Design review of an antibody Fv against a cyanobacterial photolyase/cryptochrome domain

The binder covers a patch where helices, a strand and the connecting loops meet on a photolyase/cryptochrome alpha/beta domain-containing protein from Cyanophyceae. The surface is largely polar, with lysines, acidic side chains and exposed backbone beside a few hydrophobic residues. All structures and outcomes here are computed, and no affinity has been measured.

Target sequence: MPSLIWFNEDSLNPEHQMVKDYADAPKVYVFDAPYLQAQNIAKHRIQFIYEALLEIPSIQIYKGETVAVLLQLIKDLAISEVVTTETPNHMIKGWQNELQKSIDLVTYPEIFPVTDHSSPRRFSRYWRKHERSWLTV

Starting Fv: VH: EVQLVESGGGLVQPGGSLRLSCAASGFTISRSRMSWVRQAPGKGLEWVSVIFTNGDTYYADSVKGRFTISRHNSKNTLYLQMNSLRAEDTAVYYCARLRPGDAVWGQGTTVTVSS VL: DIVMTQSPSFLSASVGDRVTITCRASQGIDEFFLAWYQQKPGKAPKLLIYAASSLQSGVPSRFSGSGSGTEFTLTISSLQPEDFATYYCQQNDDSGIITFGQGTKLEIK

This is the structural model for those sequences.
Amino acid sequence: MPSLIWFNEDSLNPEHQMVKDYADAPKVYVFDAPYLQAQNIAKHRIQFIYEALLEIPSIQIYKGETVAVLLQLIKDLAISEVVTTETPNHMIKGWQNELQKSIDLVTYPEIFPVTDHSSPRRFSRYWRKHERSWLTV
Amino acid sequence: EVQLVESGGGLVQPGGSLRLSCAASGFTISRSRMSWVRQAPGKGLEWVSVIFTNGDTYYADSVKGRFTISRHNSKNTLYLQMNSLRAEDTAVYYCARLRPGDAVWGQGTTVTVSS
Amino acid sequence: DIVMTQSPSFLSASVGDRVTITCRASQGIDEFFLAWYQQKPGKAPKLLIYAASSLQSGVPSRFSGSGSGTEFTLTISSLQPEDFATYYCQQNDDSGIITFGQGTKLEIK
Repeated sequence: MPSLIWFNEDSLNPEHQMVKDYADAPKVYVFDAPYLQAQNIAKHRIQFIYEALLEIPSIQIYKGETVAVLLQLIKDLAISEVVTTETPNHMIKGWQNELQKSIDLVTYPEIFPVTDHSSPRRFSRYWRKHERSWLTV
Repeated sequence: EVQLVESGGGLVQPGGSLRLSCAASGFTISRSRMSWVRQAPGKGLEWVSVIFTNGDTYYADSVKGRFTISRHNSKNTLYLQMNSLRAEDTAVYYCARLRPGDAVWGQGTTVTVSS
Repeated sequence: DIVMTQSPSFLSASVGDRVTITCRASQGIDEFFLAWYQQKPGKAPKLLIYAASSLQSGVPSRFSGSGSGTEFTLTISSLQPEDFATYYCQQNDDSGIITFGQGTKLEIK
């Protein structure tokens, strides 16, 4: 019964409990250019997200529309459940609600450093490193 | 071993109510989408209801407004509350975890709605 | 709702025959979410095929599935006595709504 770990920008922590609980599962992030543009994510923030992703061992970074990419991965890898984190981000919640209609979605509590964390939605300290290799905007 | 065991079926008069239970073992019920499926005597399978991991619920039109799916996570148990029962609700009721390549069904519990 | 229509509804065949059961969806579905079940009297359904063509563990290789879009088939290449049952297709590609075909009852001559 294979699982897939789906990271969002609110949960780019390689030490997250879901990574420990699902140690053998593929770890995936979807670079969704229309979403990032709609959120007015600056190029330096995109680079910062990418650099945070590189700290996650064996991370697989895909490009495309999030739900469509995840549904294709579910089929290609014969996935029976997707593991992810709760998030206050309403657009990401919308993707989770749509995805759960097709596959079991296991959601972990959002992990914030106690009271010291900036808004996780913004990734305010992230920088772009490889923007041209990932963006088509 | 993953197992589902239904209970609570019986004979009830039209307009009556009944609550079915489904005890799950070998997995955490709140981490899976759970369904009720029924089968009237001599008929095919009819999906009745689903509860998703986030607690959202959907129902077949034939039962909407009369049936309520719910779960009790600490008891690892799924429920189906059936109100305003009709003769056409007579069926064997199965609880099921329906995943691609991984389907688990209970043995079923029989509900008979008759005067 | 996506309506799943099976044909035939009833099938009589001999041991050793090749049988084919067809399932048609009222609109296109992704084959990953198409399954076939076998049900014997008094028993819960048993998963045979998932993702339209993937054989469930423990199911004999004489069972196979194919299809995409709106047309799917279940084939038994050499019918055995234990294959008498009712067969159902099932879709799960309708925004959380599941539907089953009406069933195909397979009897031996």

Binder residues are marked HC for the heavy chain or LC for the light chain, and numbering is sequential along each chain. At the start, the HC loops lie along target N97 to V106, with HC R99 forming salt bridges to target E81 and D104. CDR-L1 covers target I74, K75 and S102, with LC D30 pairing with the lysine.

The first mutant combines HC R31P and LC S95Y, and the predicted binding verdict is much worse. In the starting baseline, HC R31 rests against target V106 and LC S95 grazes target K101. The mutant cannot be placed reliably. Proline may distort CDR-H1, or tyrosine may crowd the lysine.

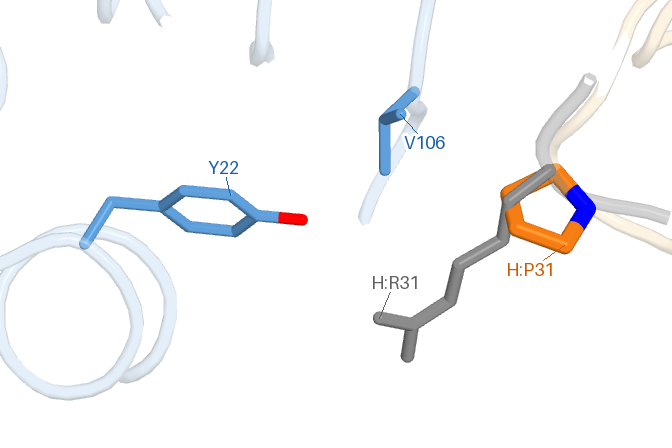
HC R31P is overlaid on the earlier pose near target Y22 and V106, with the old side chain gray, the new one orange and target residues blue. The close-ups each come from a single predicted structure, whose polar contacts are dashed; the text counts only contacts that most of the models share.

HC T53N with HC D102Y appears highly detrimental to predicted binding. HC T53 hydrogen-bonds to the backbone of target L105, while HC D102 only brushes target M1. The new contacts are uncertain, so a disturbed bond to the strand is just one possible cause.

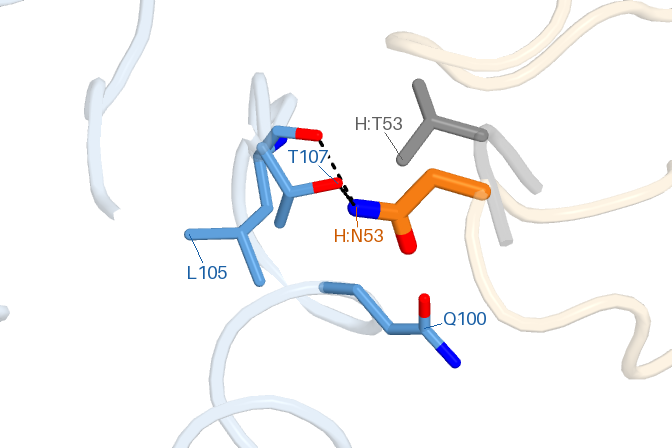
HC T53N is shown with target Q100, L105 and T107.

Introduced together, LC F33Y and LC D94K improve the predicted affinity, and this mutant becomes the baseline. LC Y33 keeps the ring's packing against target S102 and adds a hydrogen bond to its backbone. LC 94, previously without a lasting contact, now grazes target K101, and HC R31 gains a hydrogen bond to target Y22. The added hydroxyl is a plausible source of the gain, though neither edit is tested alone.

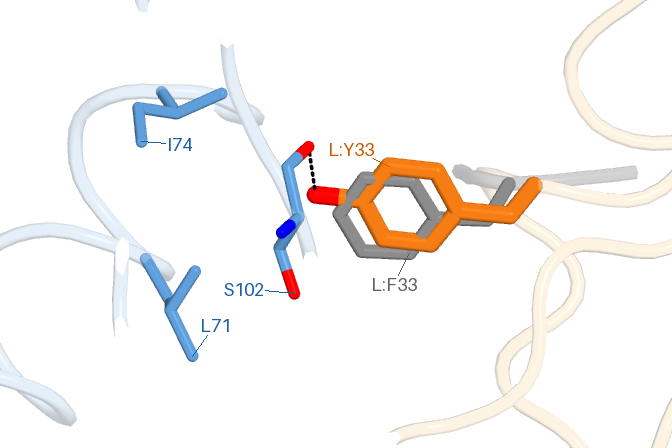
LC F33Y is shown with target L71, I74 and S102.

For HC F52T with HC T53I, the computed verdict is far weaker binding. The HC F52 ring lies against target Q100 and K101, and HC T53 bonds to the target L105 backbone. No dependable pose emerges, but removing both an aromatic face and its neighboring hydroxyl may undermine the fit of CDR-H2.

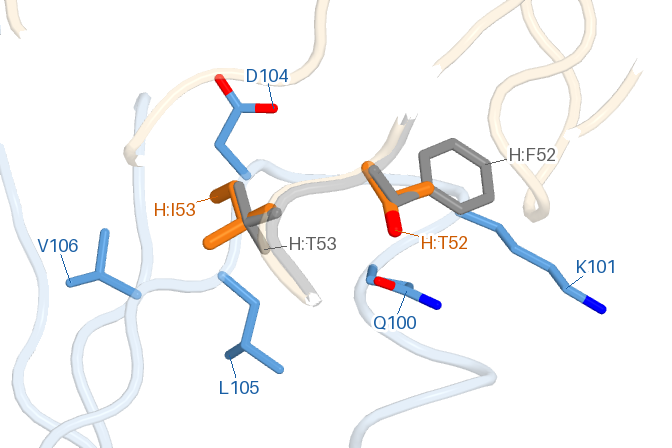
HC F52T and T53I are overlaid on the earlier pose beside target Q100, K101, D104, L105 and V106.

LC F32L with LC N92G looks very damaging to modelled binding. LC F32 covers target I74 and K75, whereas LC N92 hardly reaches target K101. The mutant's placement is unresolved. Leucine may cover the helix less well, and glycine may loosen CDR-L3.

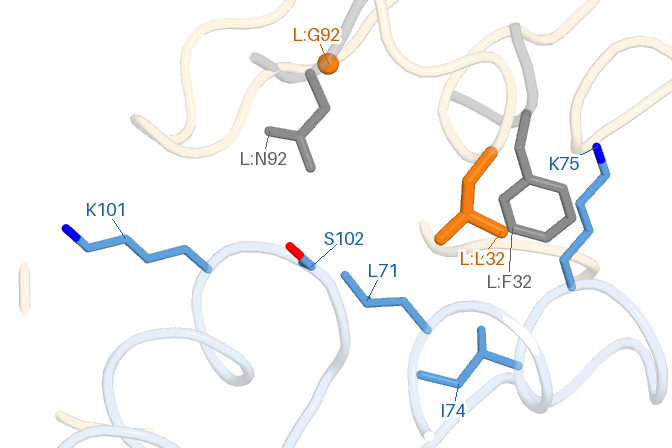
LC F32L and N92G are shown with target L71, I74, K75, K101 and S102.

HC R31N and LC E31D give a better predicted affinity, and both carry forward. HC N31 gives up the arginine's hydrogen bond to target Y22 but stays against target V106, and neighboring HC S32 gains a hydrogen bond to target D104. LC 31 has no stable contact with either side chain. CDR-H1 may settle better with the shorter residue, although the credit cannot be divided.

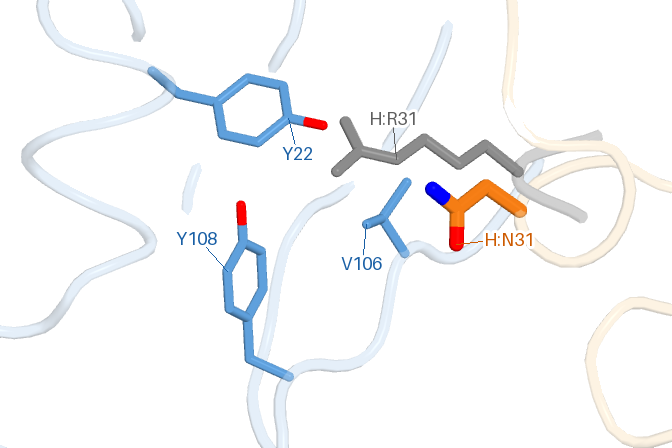
HC R31N is shown with target Y22, V106 and Y108.

The predicted verdict on HC R33H with LC S95D is much poorer binding. Histidine keeps the main-chain bond to target D104 and trades the arginine's bond to the target K101 backbone for bonds to the backbone of target Q100 and I103. It also packs and bonds with target D104, which loses its link to HC S32. LC 95 goes from a glancing contact to a salt bridge with target K101. These seemingly favorable contacts do not explain the drop.

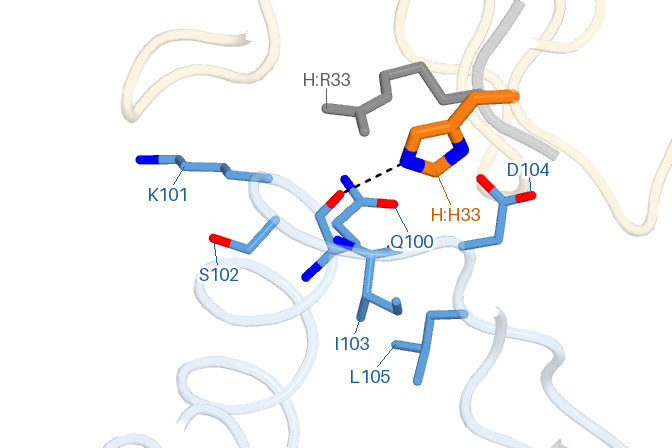
HC R33H is shown with target Q100 through L105.

HC D56T with LC Y33Q appears strongly harmful to predicted binding. HC D56 only skims target Q100 in this baseline, while LC Y33 both packs and hydrogen-bonds at target S102. With no trustworthy pose for the mutant, loss of the aromatic ring is a reasonable but unproven explanation.

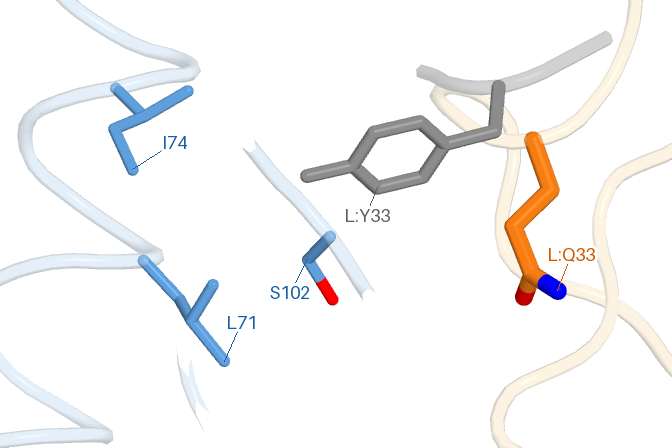
LC Y33Q is overlaid on the earlier pose near target L71, I74 and S102.

With HC S32A and LC S95E, the computed affinity improves, and both edits join the baseline. Alanine gives up the hydrogen bond to target D104 and remains only lightly in contact. Glutamate turns the serine's slight touch on target K101 into a salt bridge, which may outweigh that loss. Aspartate forms this bridge too, in the much poorer mutant carrying HC R33H, so charge pairing alone does not ensure a gain. Side-chain reach or the partner edit may make the difference.

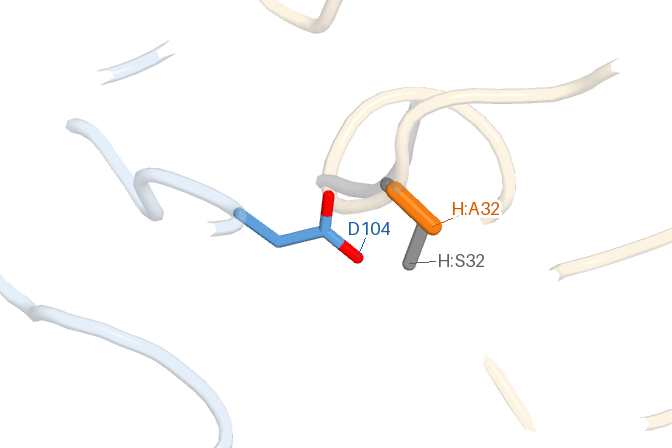
HC S32A is shown with target D104.

For HC Y58D with LC N92T, the predicted verdict is improved binding, and the baseline takes both. HC 58 has no persistent target contact before or after, and LC 92 loses its faint contact with target K101. Direct contacts do not account for this gain.

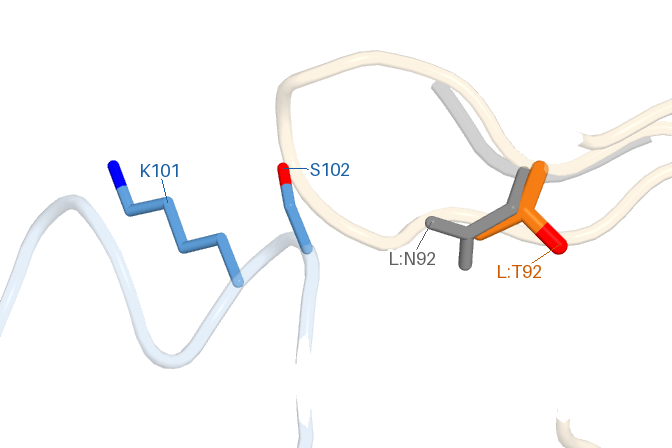
LC N92T is shown with target K101 and S102.

HC F52L with LC F32L appears severely detrimental to modelled binding. Each leucine keeps its ring's partners, target Q100 and K101 for HC 52 and target I74 and K75 for LC 32. HC R33 even gains packing with target I103 and a salt bridge to D104, and HC N54 bonds to target Q100. Flat rings may cover these long target side chains better than branched leucine does, at one site or both.

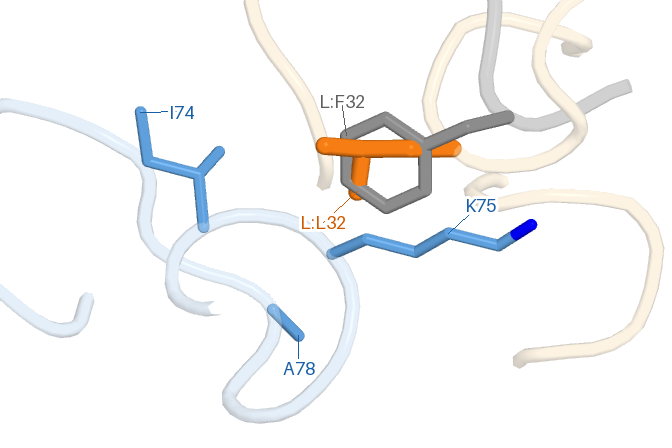
LC F32L is shown with target I74, K75 and A78.

Introduced into the baseline, HC R33G and LC Y33L sharply reduce the predicted affinity. Glycine retains the main-chain bond to target D104 but loses the arginine's bond to the target K101 backbone. Leucine still lies against target S102 but cannot replace the tyrosine's hydrogen bond. Both edits remove a bond to the target backbone, which suggests that holding this helix end matters.

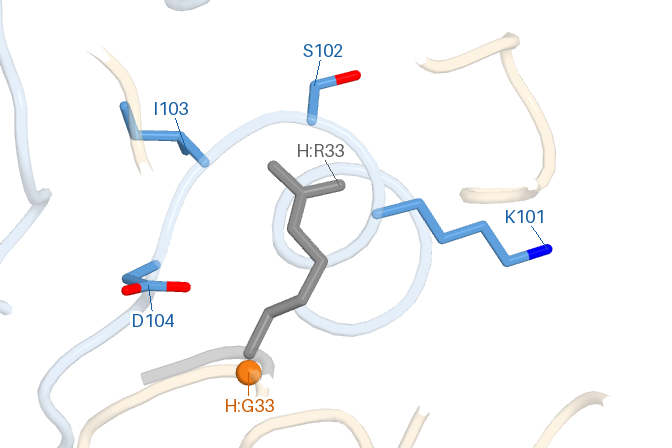
HC R33G is shown with target K101, S102, I103 and D104.

The computed binding verdict for HC N31L with HC F52Y is far worse. HC 31 still meets target V106, and HC 52 still meets target Q100 and K101. HC T53 and N54 gain hydrogen bonds to target L105 and Q100, respectively, while target K101 switches its salt bridge from LC E95 to HC D58. That rearrangement may be costly, or leucine may suit HC 31 poorly.

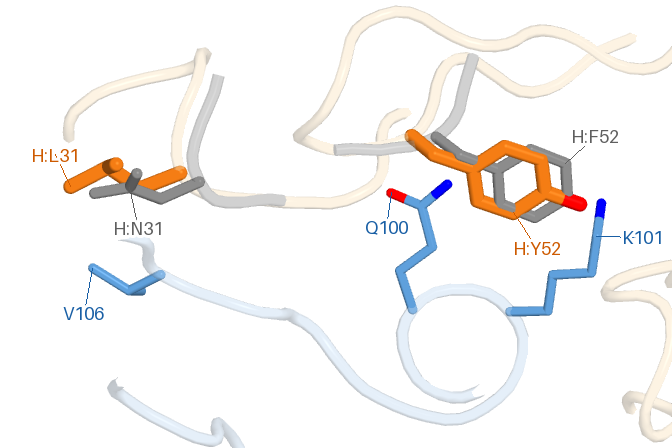
HC F52Y and N31L are shown with target Q100, K101 and V106.

HC A32H with LC G96Q looks highly unfavorable for predicted binding. The original small residues make only marginal contact with target D104 and K101, respectively. The mutant has no reliable binding geometry, and larger side chains may crowd the interface or reshape the loops.

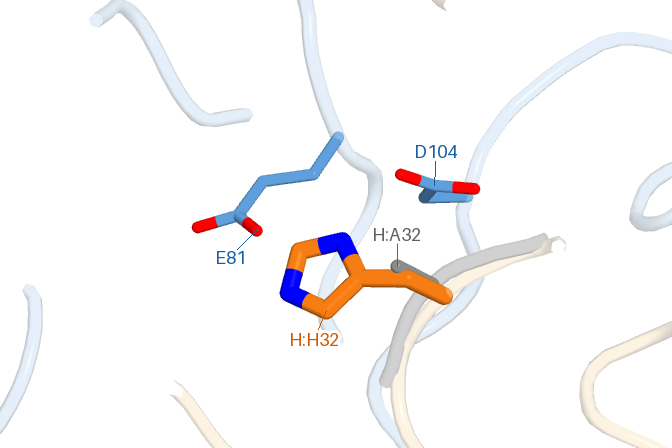
HC A32H is shown with target E81 and D104.

HC N54S and LC K94Y lower the predicted affinity, though less steeply than the preceding pair. HC N54 bonds to target N97 and leans on Q100, whereas serine bonds to target Q100 through both main chain and side chain. LC 94 stays at the fringe of target K101 and S102. HC R33 gains a salt bridge to target D104, and HC T53 gains packing and a hydrogen bond at target L105. Losing the link to target N97 may outweigh these additions.

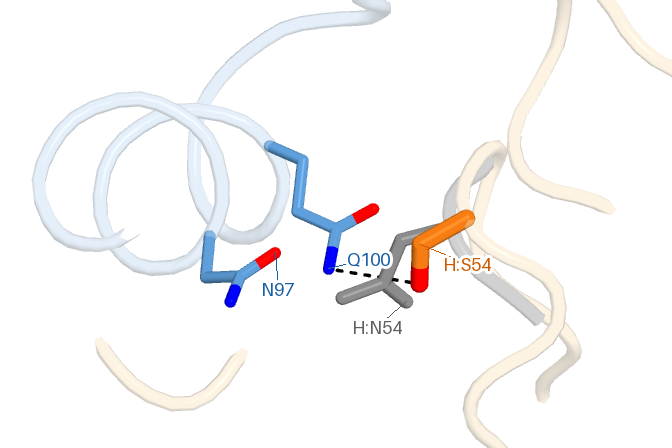
HC N54S is shown with target N97 and Q100.

For HC N31I with HC D102M, the predicted verdict is much weaker binding. HC N31 sits against target V106 and HC D102 scarcely meets target M1. The mutant's pose is too uncertain to show why this more hydrophobic pair fares poorly.

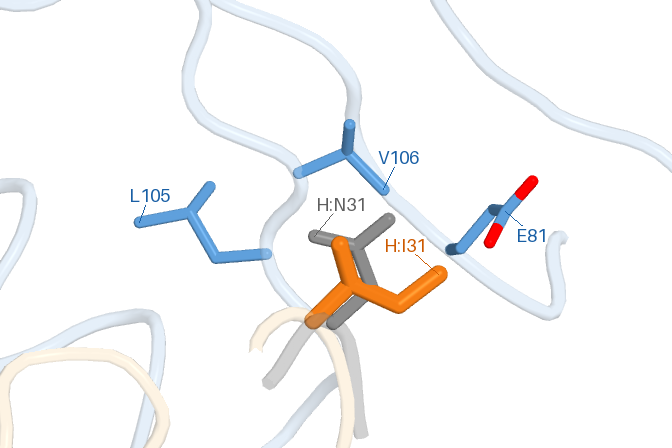
HC N31I is shown with target E81, L105 and V106.

The best design overall carries HC R31N, S32A and Y58D with LC E31D, F33Y, N92T, D94K and S95E. Its predicted binding is far better than that of the starting Fv, and its interface is modelled with confidence.

Final Fv: VH: EVQLVESGGGLVQPGGSLRLSCAASGFTISNARMSWVRQAPGKGLEWVSVIFTNGDTDYADSVKGRFTISRHNSKNTLYLQMNSLRAEDTAVYYCARLRPGDAVWGQGTTVTVSS VL: DIVMTQSPSFLSASVGDRVTITCRASQGIDDFYLAWYQQKPGKAPKLLIYAASSLQSGVPSRFSGSGSGTEFTLTISSLQPEDFATYYCQQTDKEGIITFGQGTKLEIK

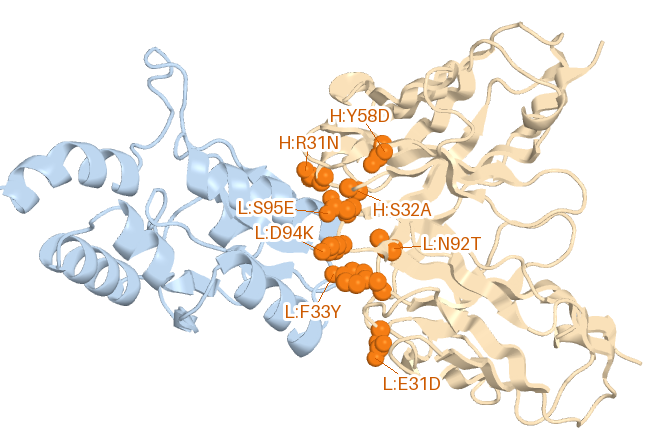
The final complex shows the target in pale blue and the binder in pale orange, with side chains that differ from the start as orange spheres.

The predictions favor a binder that holds the backbone around target K101 to D104, using arginine at HC 33 and tyrosine at LC 33. They favor phenylalanine at HC 52 over target Q100 and K101, and at LC 32 over target I74 and K75. Glutamate at LC 95 pairs with target K101, while asparagines at HC 31 and HC 54 meet target V106 and N97. HC T53 ends up against target D104, with its main chain bonded to target Q100. The salt bridges from HC R99 to target E81 and D104, and from LC D30 to target K75, persist but are untested.

Because every edit comes paired, these preferences are inferences. The predictions argue against replacing the aromatic residues or HC R33, putting proline or large aliphatic residues at HC 31, and adding bulk at HC 32, HC 102 or LC 96. Extra modelled contacts elsewhere do not reliably make up for such changes.